The binder covers an exposed strand of a bacterial Mop domain-containing protein, along with the neighbouring strand and nearby loops. All structures and outcomes here are determined computationally, not measured by experiment.

Target: MRFSARNQLRGTVKSIKLGAVMGEVIMTLPDGQEIVSAITRTSIEALNLKEGEAVVAIIKSTEVMLGRNEE

Starting design, a 74-residue minibinder: GEIDIGGETLFVVEAGDRYFITLASSEENKARLRYYIDLITEAESEEEFYRIFERLRRYVEDNGLAYAVINANQ

Structure prediction before any mutation:
């Protein structure tokens, strides 16, 4: 079965910290939960992210891979 | 059982063409993962990033945290 719809998580950029190769982006969800992300500096610049901006995290259900700790 | 929703933090790391995603609810796990994110942000080379990322991934697996790997491109 293939889903054409995307899951969307809406939030706001709380903070951005740029490093030499990676950056940290923290976004908050409406209920106050946080998403702490380490993405490439290039990705942060390409998205032109700024503190206080509304953002949407989009996850395609057909591309989700799961793992577990197996013995 | 009952679930207290207010204490979870989602951690996301971009590695190559994939995102590694994990969820932490205990304060110990949140603190440790945040520590690894801080190290990643301060990394000065791709090689250093991957060494730290491997430590983060091992922590997640060793402590039985749920995780997902998602393709980053479209």
């Amino acid at each position: 079965m293939r889903f054409s719809a995307r899951n969307q998580l809406r939030g706001t950029v709380k903070s951005i910290k740029l490093g030499a190769v990676m950056g940290e982006v923290i976004m908050t969800l409406p209920d106050g939960q946080e998403i702490v992300s380490a993405i490439t500096r290039t990705s942060i610049e390409a998205l032109n992210l700024k503190e206080g901006e509304a953002v949407v995290a989009i996850i395609k259900s057909t591309e989700v891979m799961l793992g577990r700790n197996e013995e | 059982g009952e679930i207290d929703i207010g204490g979870e933090t989602l951690f996301v790391v971009e590695a190559g063409d994939r995102y590694f995603i994990t969820l932490a609810s205990s304060e110990e796990n949140k603190a440790r993962l945040r520590y690894y994110i801080d190290l990643i942000t301060e990394a000065e080379s791709e090689e250093e990033f991957y060494r730290i990322f491997e430590r983060l991934r091992r922590y997640v697996e060793d402590n039985g945290l749920a995780y997902a790997v998602i393709n980053a491109n479209q």

Binder L10, V12 and E14, in the first strand, form backbone hydrogen bonds with target E34, V36 and A38. The binder's helices lie over target K17, M22 and E24. Substitutions are always in the binder and are made on the best design so far.

## Step 1: V12, I40

V to L at position 12 with I to Y at position 40 is strongly disfavored by the calculation. V12 pairs with the target strand and rests against target S37, while I40, in the first helix, meets target M22. The variant cannot be placed reliably, perhaps because one or both larger side chains do not fit.

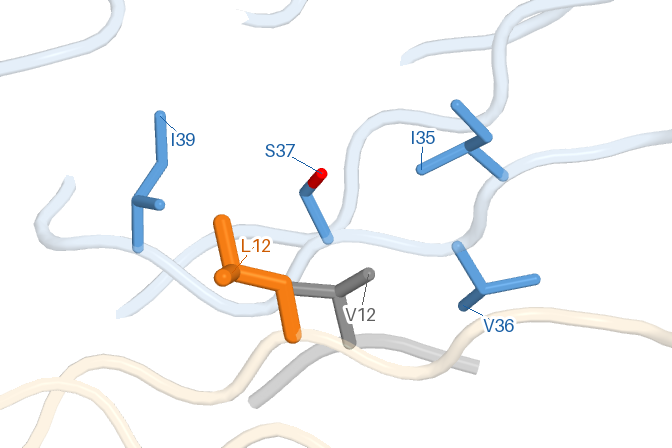
V to L at position 12, old side chain gray and new orange, with target I35, V36, S37 and I39 in blue. Each close-up shows one of several predicted models, with close polar atoms joined by dashes; a bond that most other predictions lack is treated as absent in the text.

## Step 2: E14, E46, F49, E61

The substitutions are E to A at position 14, E to D at 46, F to L at 49 and E to Q at 61. The calculation strongly disfavors them and finds no dependable pose. Alanine cannot reproduce E14's side-chain hydrogen bonds to target T40 and S43, and leucine may cover target M22 less well than F49 does from the second helix.

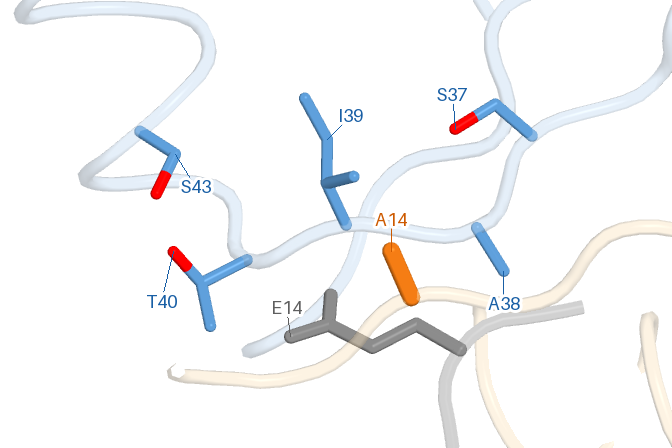
E to A at position 14, beside target A38, I39, T40 and S43.

## Step 3: T41, I70

T to V at position 41 with I to A at 70 is favored, and both carry forward. In the first helix, V41 keeps the contact with target K17 and adds E24, plausibly because a methyl in place of a hydroxyl suits their aliphatic stems. In the third strand, A70 settles against target E63, which isoleucine only grazes. Either could account for the gain.

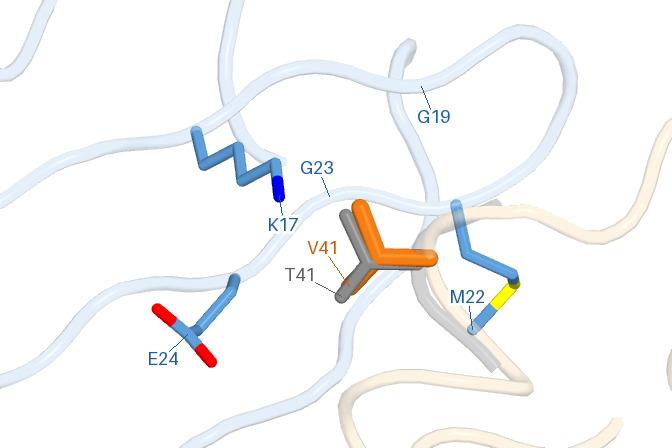
T to V at position 41, near target K17, M22 and E24.

## Step 4: L10, I37, Y67, A70

Combining L to H at position 10, I to E at 37, Y to W at 67 and A to K at 70 is heavily disfavored. No credible complex emerges. Histidine may spoil L10's hydrophobic contact with target I35. Binder I37 lies against target E24, V36 and A38, where glutamate would face a like charge and nonpolar neighbours.

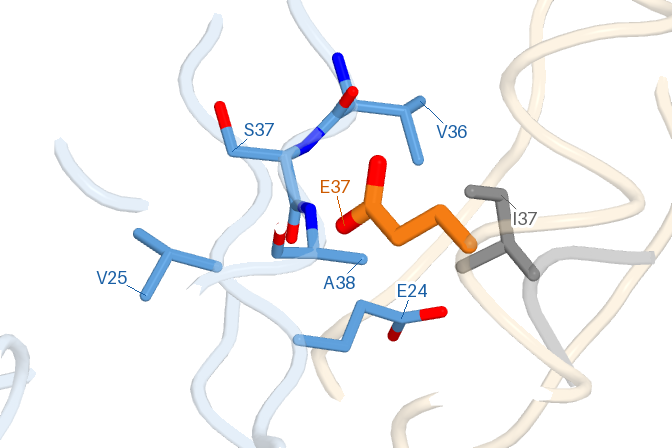
I to E at position 37, overlaid on the earlier pose with target E24, V36 and A38.

## Step 5: G7, E8

With G to L at position 7 and E to P at 8, the design is favored and becomes the best so far. The pose shifts, and this loop, previously almost out of contact, engages: L7 packs against target G32 and Q33, and P8's backbone hydrogen-bonds to Q33. Leucine supplies a side chain, while proline may steady the loop.

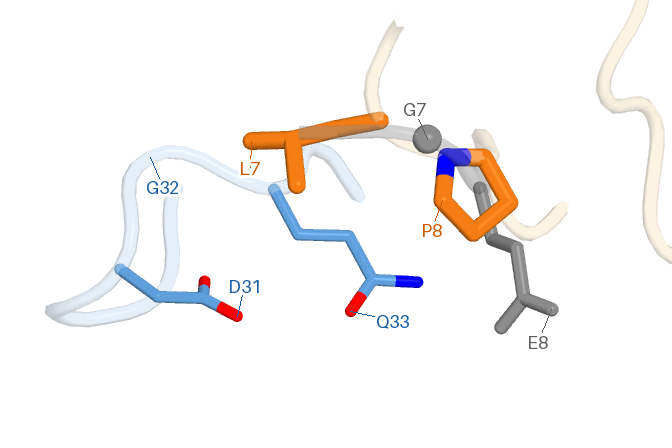
G to L at position 7 and E to P at 8, by target D31, G32 and Q33.

## Step 6: E2, D38, E44, A68

This step makes E to R at position 2, D to E at 38, E to D at 44 and A to E at 68. It is strongly disfavored, and its placement is uncertain. Binder D38 already sits near target E24, so a longer acid might increase repulsion. Binder E68 would also put charge where alanine meets target M65.

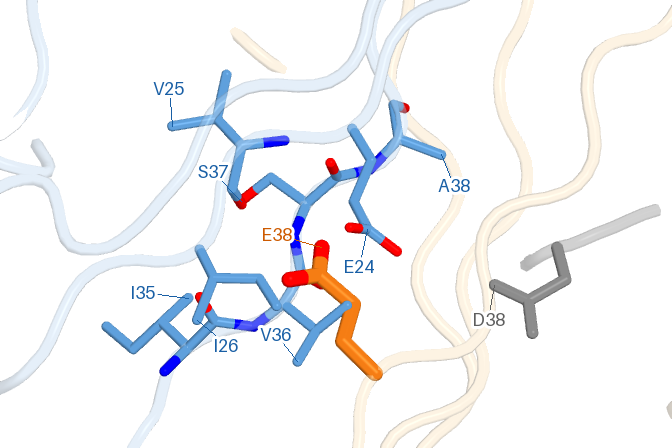
D to E at position 38, overlaid on the earlier pose near target E24, I26 and V36.

## Step 7: Y19, D38, S45, A68

Y to Q at position 19, D to S at 38, S to T at 45 and A to S at 68 are together favored, and all are kept. In the second strand, Y19's faint contact with target I39 gives way to Q19 hydrogen bonds with the backbone of target I58 and K60. S38 removes the like charge near target E24, and binder A70 now meets target S61. These gains apparently outweigh losing A68's packing against target M65 and E14's bond to target S43.

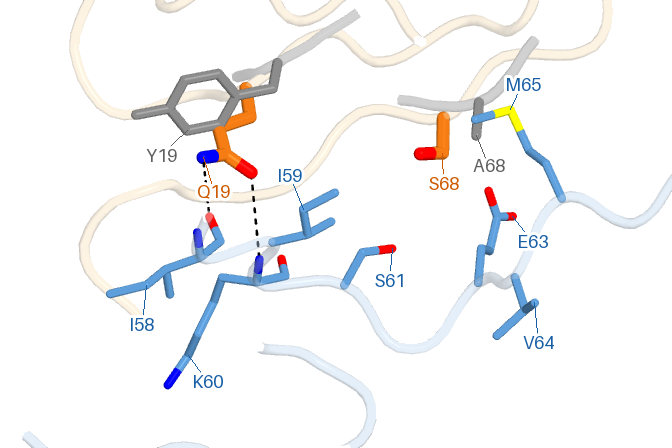
Y to Q at position 19 and A to S at 68, with target I58, K60, S61 and M65.

## Step 8: T22, F49, Y67, Q74

Next come T to S at position 22, F to W at 49, Y to G at 67 and Q to H at 74. The calculation disfavors them by a wide margin. Despite its size, W49 only skims target M22, and G67 may destabilize the third strand. New contacts, including a salt bridge from binder R34 to target E24, do not compensate.

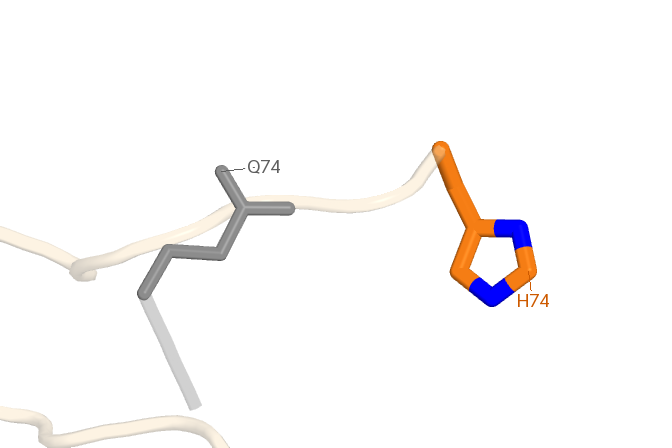
Q to H at position 74, with the old binder overlaid on the new pose and no target residue close enough to draw.

## Step 9: R18, N71

R to I at position 18 plus N to D at 71 is disfavored. Position 18 makes no lasting target contact either way, and D71 gains a backbone hydrogen bond to target K60. The cost may lie elsewhere: binder E14 loses target I39 and T40, and A70 loses target S61.

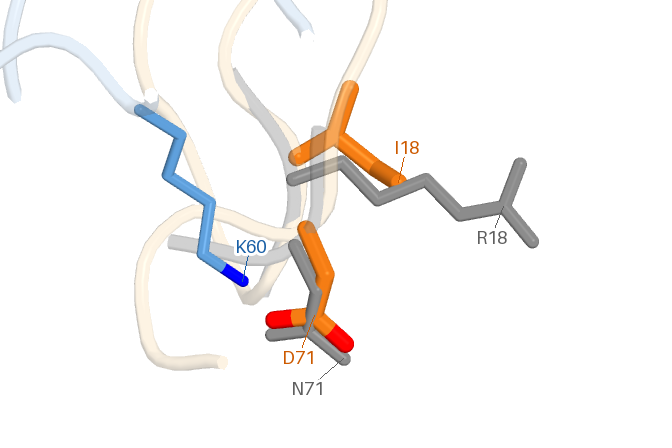
R to I at position 18 and N to D at 71, with target K60.

## Step 10: I40, A43, F49, A70

The set of I to R at position 40, A to V at 43, F to T at 49 and A to M at 70 is strongly disfavored. It yields no trustworthy pose. Both hydrophobic partners of target M22, binder I40 and F49, become charged or polar, which probably dismantles that patch.

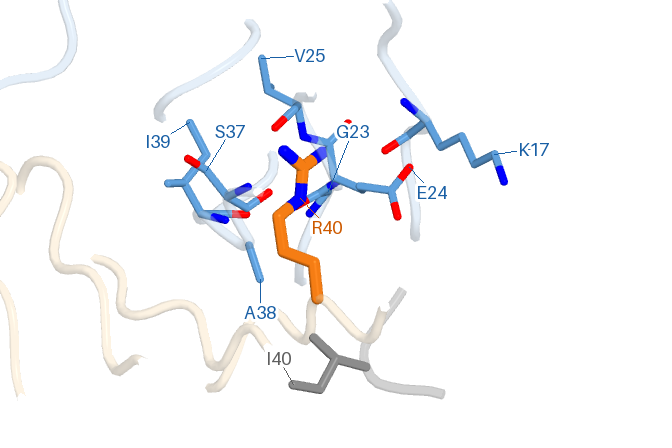
I to R at position 40, overlaid on the earlier pose near target K17, E24 and A38.

## Step 11: L23, F49

For L to P at position 23 with F to M at 49, the result is disfavored. P23 gains packing against target M65, and M49 still meets target M22. However, Q19 loses its bond to target K60, and A70 leaves target S61. Proline, lacking a backbone NH, may distort the second strand.

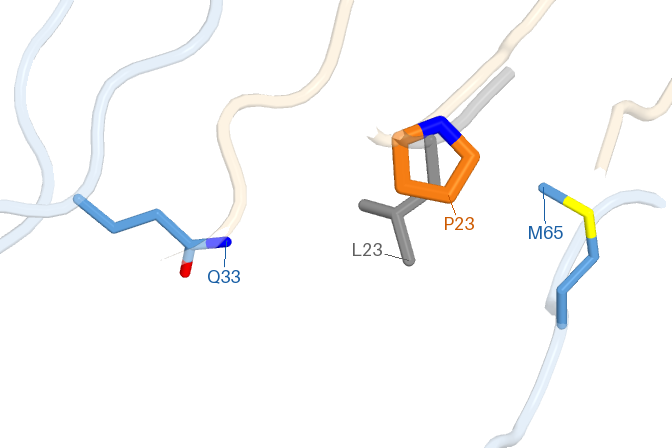
L to P at position 23, near target Q33 and M65.

## Step 12: I5, P8, T22, T45

I to E at position 5, P to F at 8, T to V at 22 and T to S at 45 are heavily disfavored as a group. The binder finds no reliable placement. Of the replaced residues, only P8 has a firm contact, with target Q33, so a changed loop shape is one possible cause.

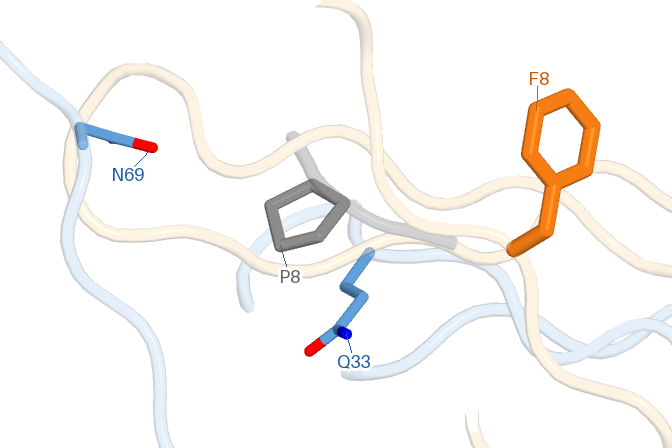
P to F at position 8, overlaid on the earlier pose with target Q33 and N69.

## Step 13: P8, I21, L23, E44

This variant carries P to Y at position 8, I to Y at 21, L to I at 23 and E to Y at 44, and the calculation disfavors it. Position 8 trades its bond to target Q33 for one to the backbone of target R68, and position 21 moves from target M65 to I59. Binder Q19 loses its bonds to the target backbone, possibly displaced by the bulky Y21.

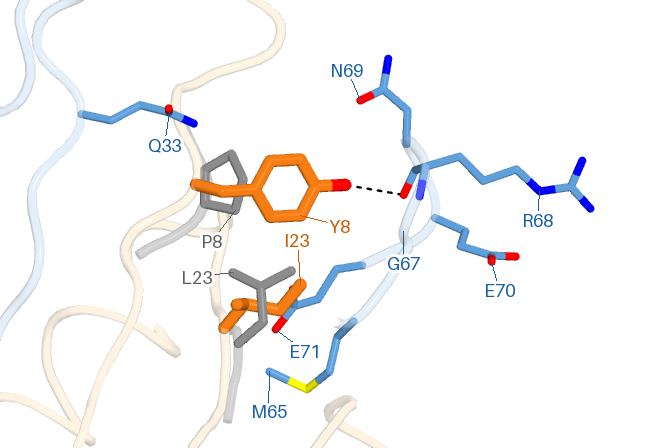
P to Y at position 8 and L to I at 23, near target Q33, M65 and R68.

## Step 14: F11, L23

F to K at position 11 with L to Y at 23 is strongly disfavored. K11 pairs with target V36 through the backbone but lacks phenylalanine's packing there. Although Y23 reaches target M65, the pose shifts and binder residues 8 to 10 lose contacts with target Q33 and E34, suggesting that this end of the strand peels away.

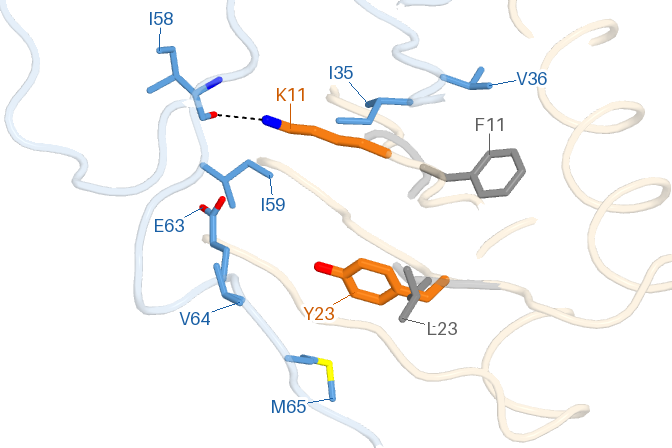
F to K at position 11 and L to Y at 23, with target I35, V36 and M65.

## Step 15: T9, L10, E14, I40

Together, T to I at position 9, L to V at 10, E to L at 14 and I to L at 40 are disfavored by a large margin. Strand pairing survives, and I9 adds target V36. However, L14 loses target I39 and T40, and L40 hardly reaches target M22. Backbone pairing alone seems insufficient.

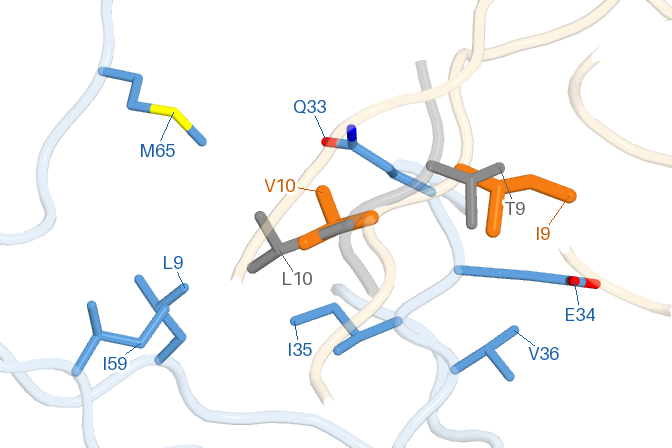
T to I at position 9 and L to V at 10, along target E34, I35 and V36.

## Step 16: T9, E14

T to I at position 9 with E to R at 14 is neither favored nor disfavored, and is not adopted. I9 again adds target V36. R14 loses the bond to target T40 but keeps target A38 and I39, suggesting that a long side chain matters more here than its charge. Gains at target E63 may offset losses at K60 and S61.

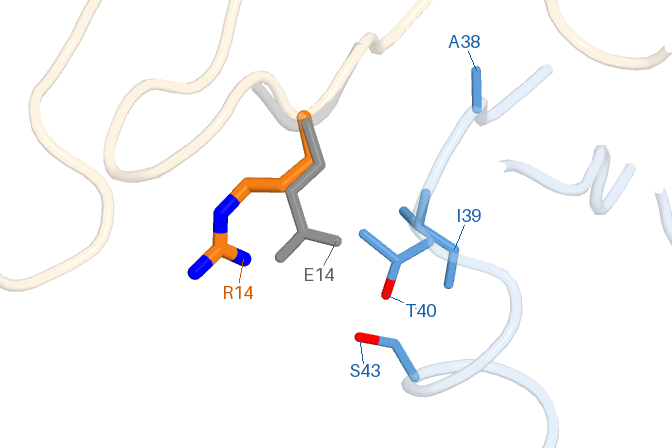
E to R at position 14, beside target A38, I39, T40 and S43.

## What the target wants

The best design overall comes from step 7, includes the substitutions of steps 3 and 5, and is strongly favored over the start, with a confidently predicted interface.

Final design: GEIDIGLPTLFVVEAGDRQFITLASSEENKARLRYYISLIVEAETEEEFYRIFERLRRYVEDNGLAYSVANANQ

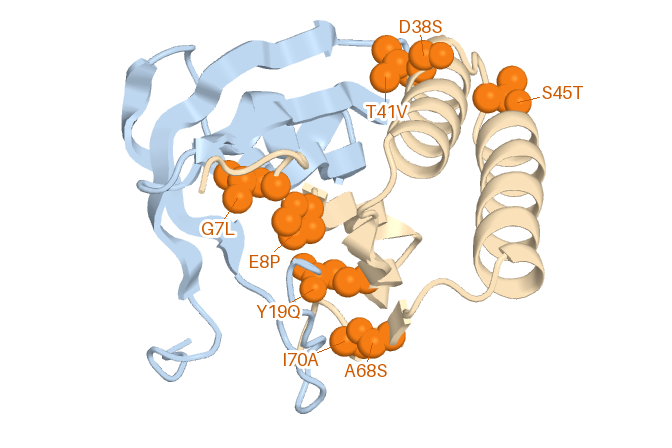
The final complex, target pale blue and binder pale orange, with side chains that differ from the start as orange spheres.

The predictions favor a binder strand paired with target E34 to A38, bearing hydrophobic L10, F11, V12 and V13 and a long polar side chain at 14. They also favor branched nonpolar residues at binder 37 and 41 near target E24, with I40 and F49 covering target M22. At the margins, the preferred design has L7 and P8 by target Q33, Q19 bonding to the target backbone, neutral S38 and small A70.

Because substitutions come in groups, these individual preferences remain inferences. The predictions argue against acids near target E24, charges in the hydrophobic contacts, looser packing around target M22, and proline in the binder's second strand.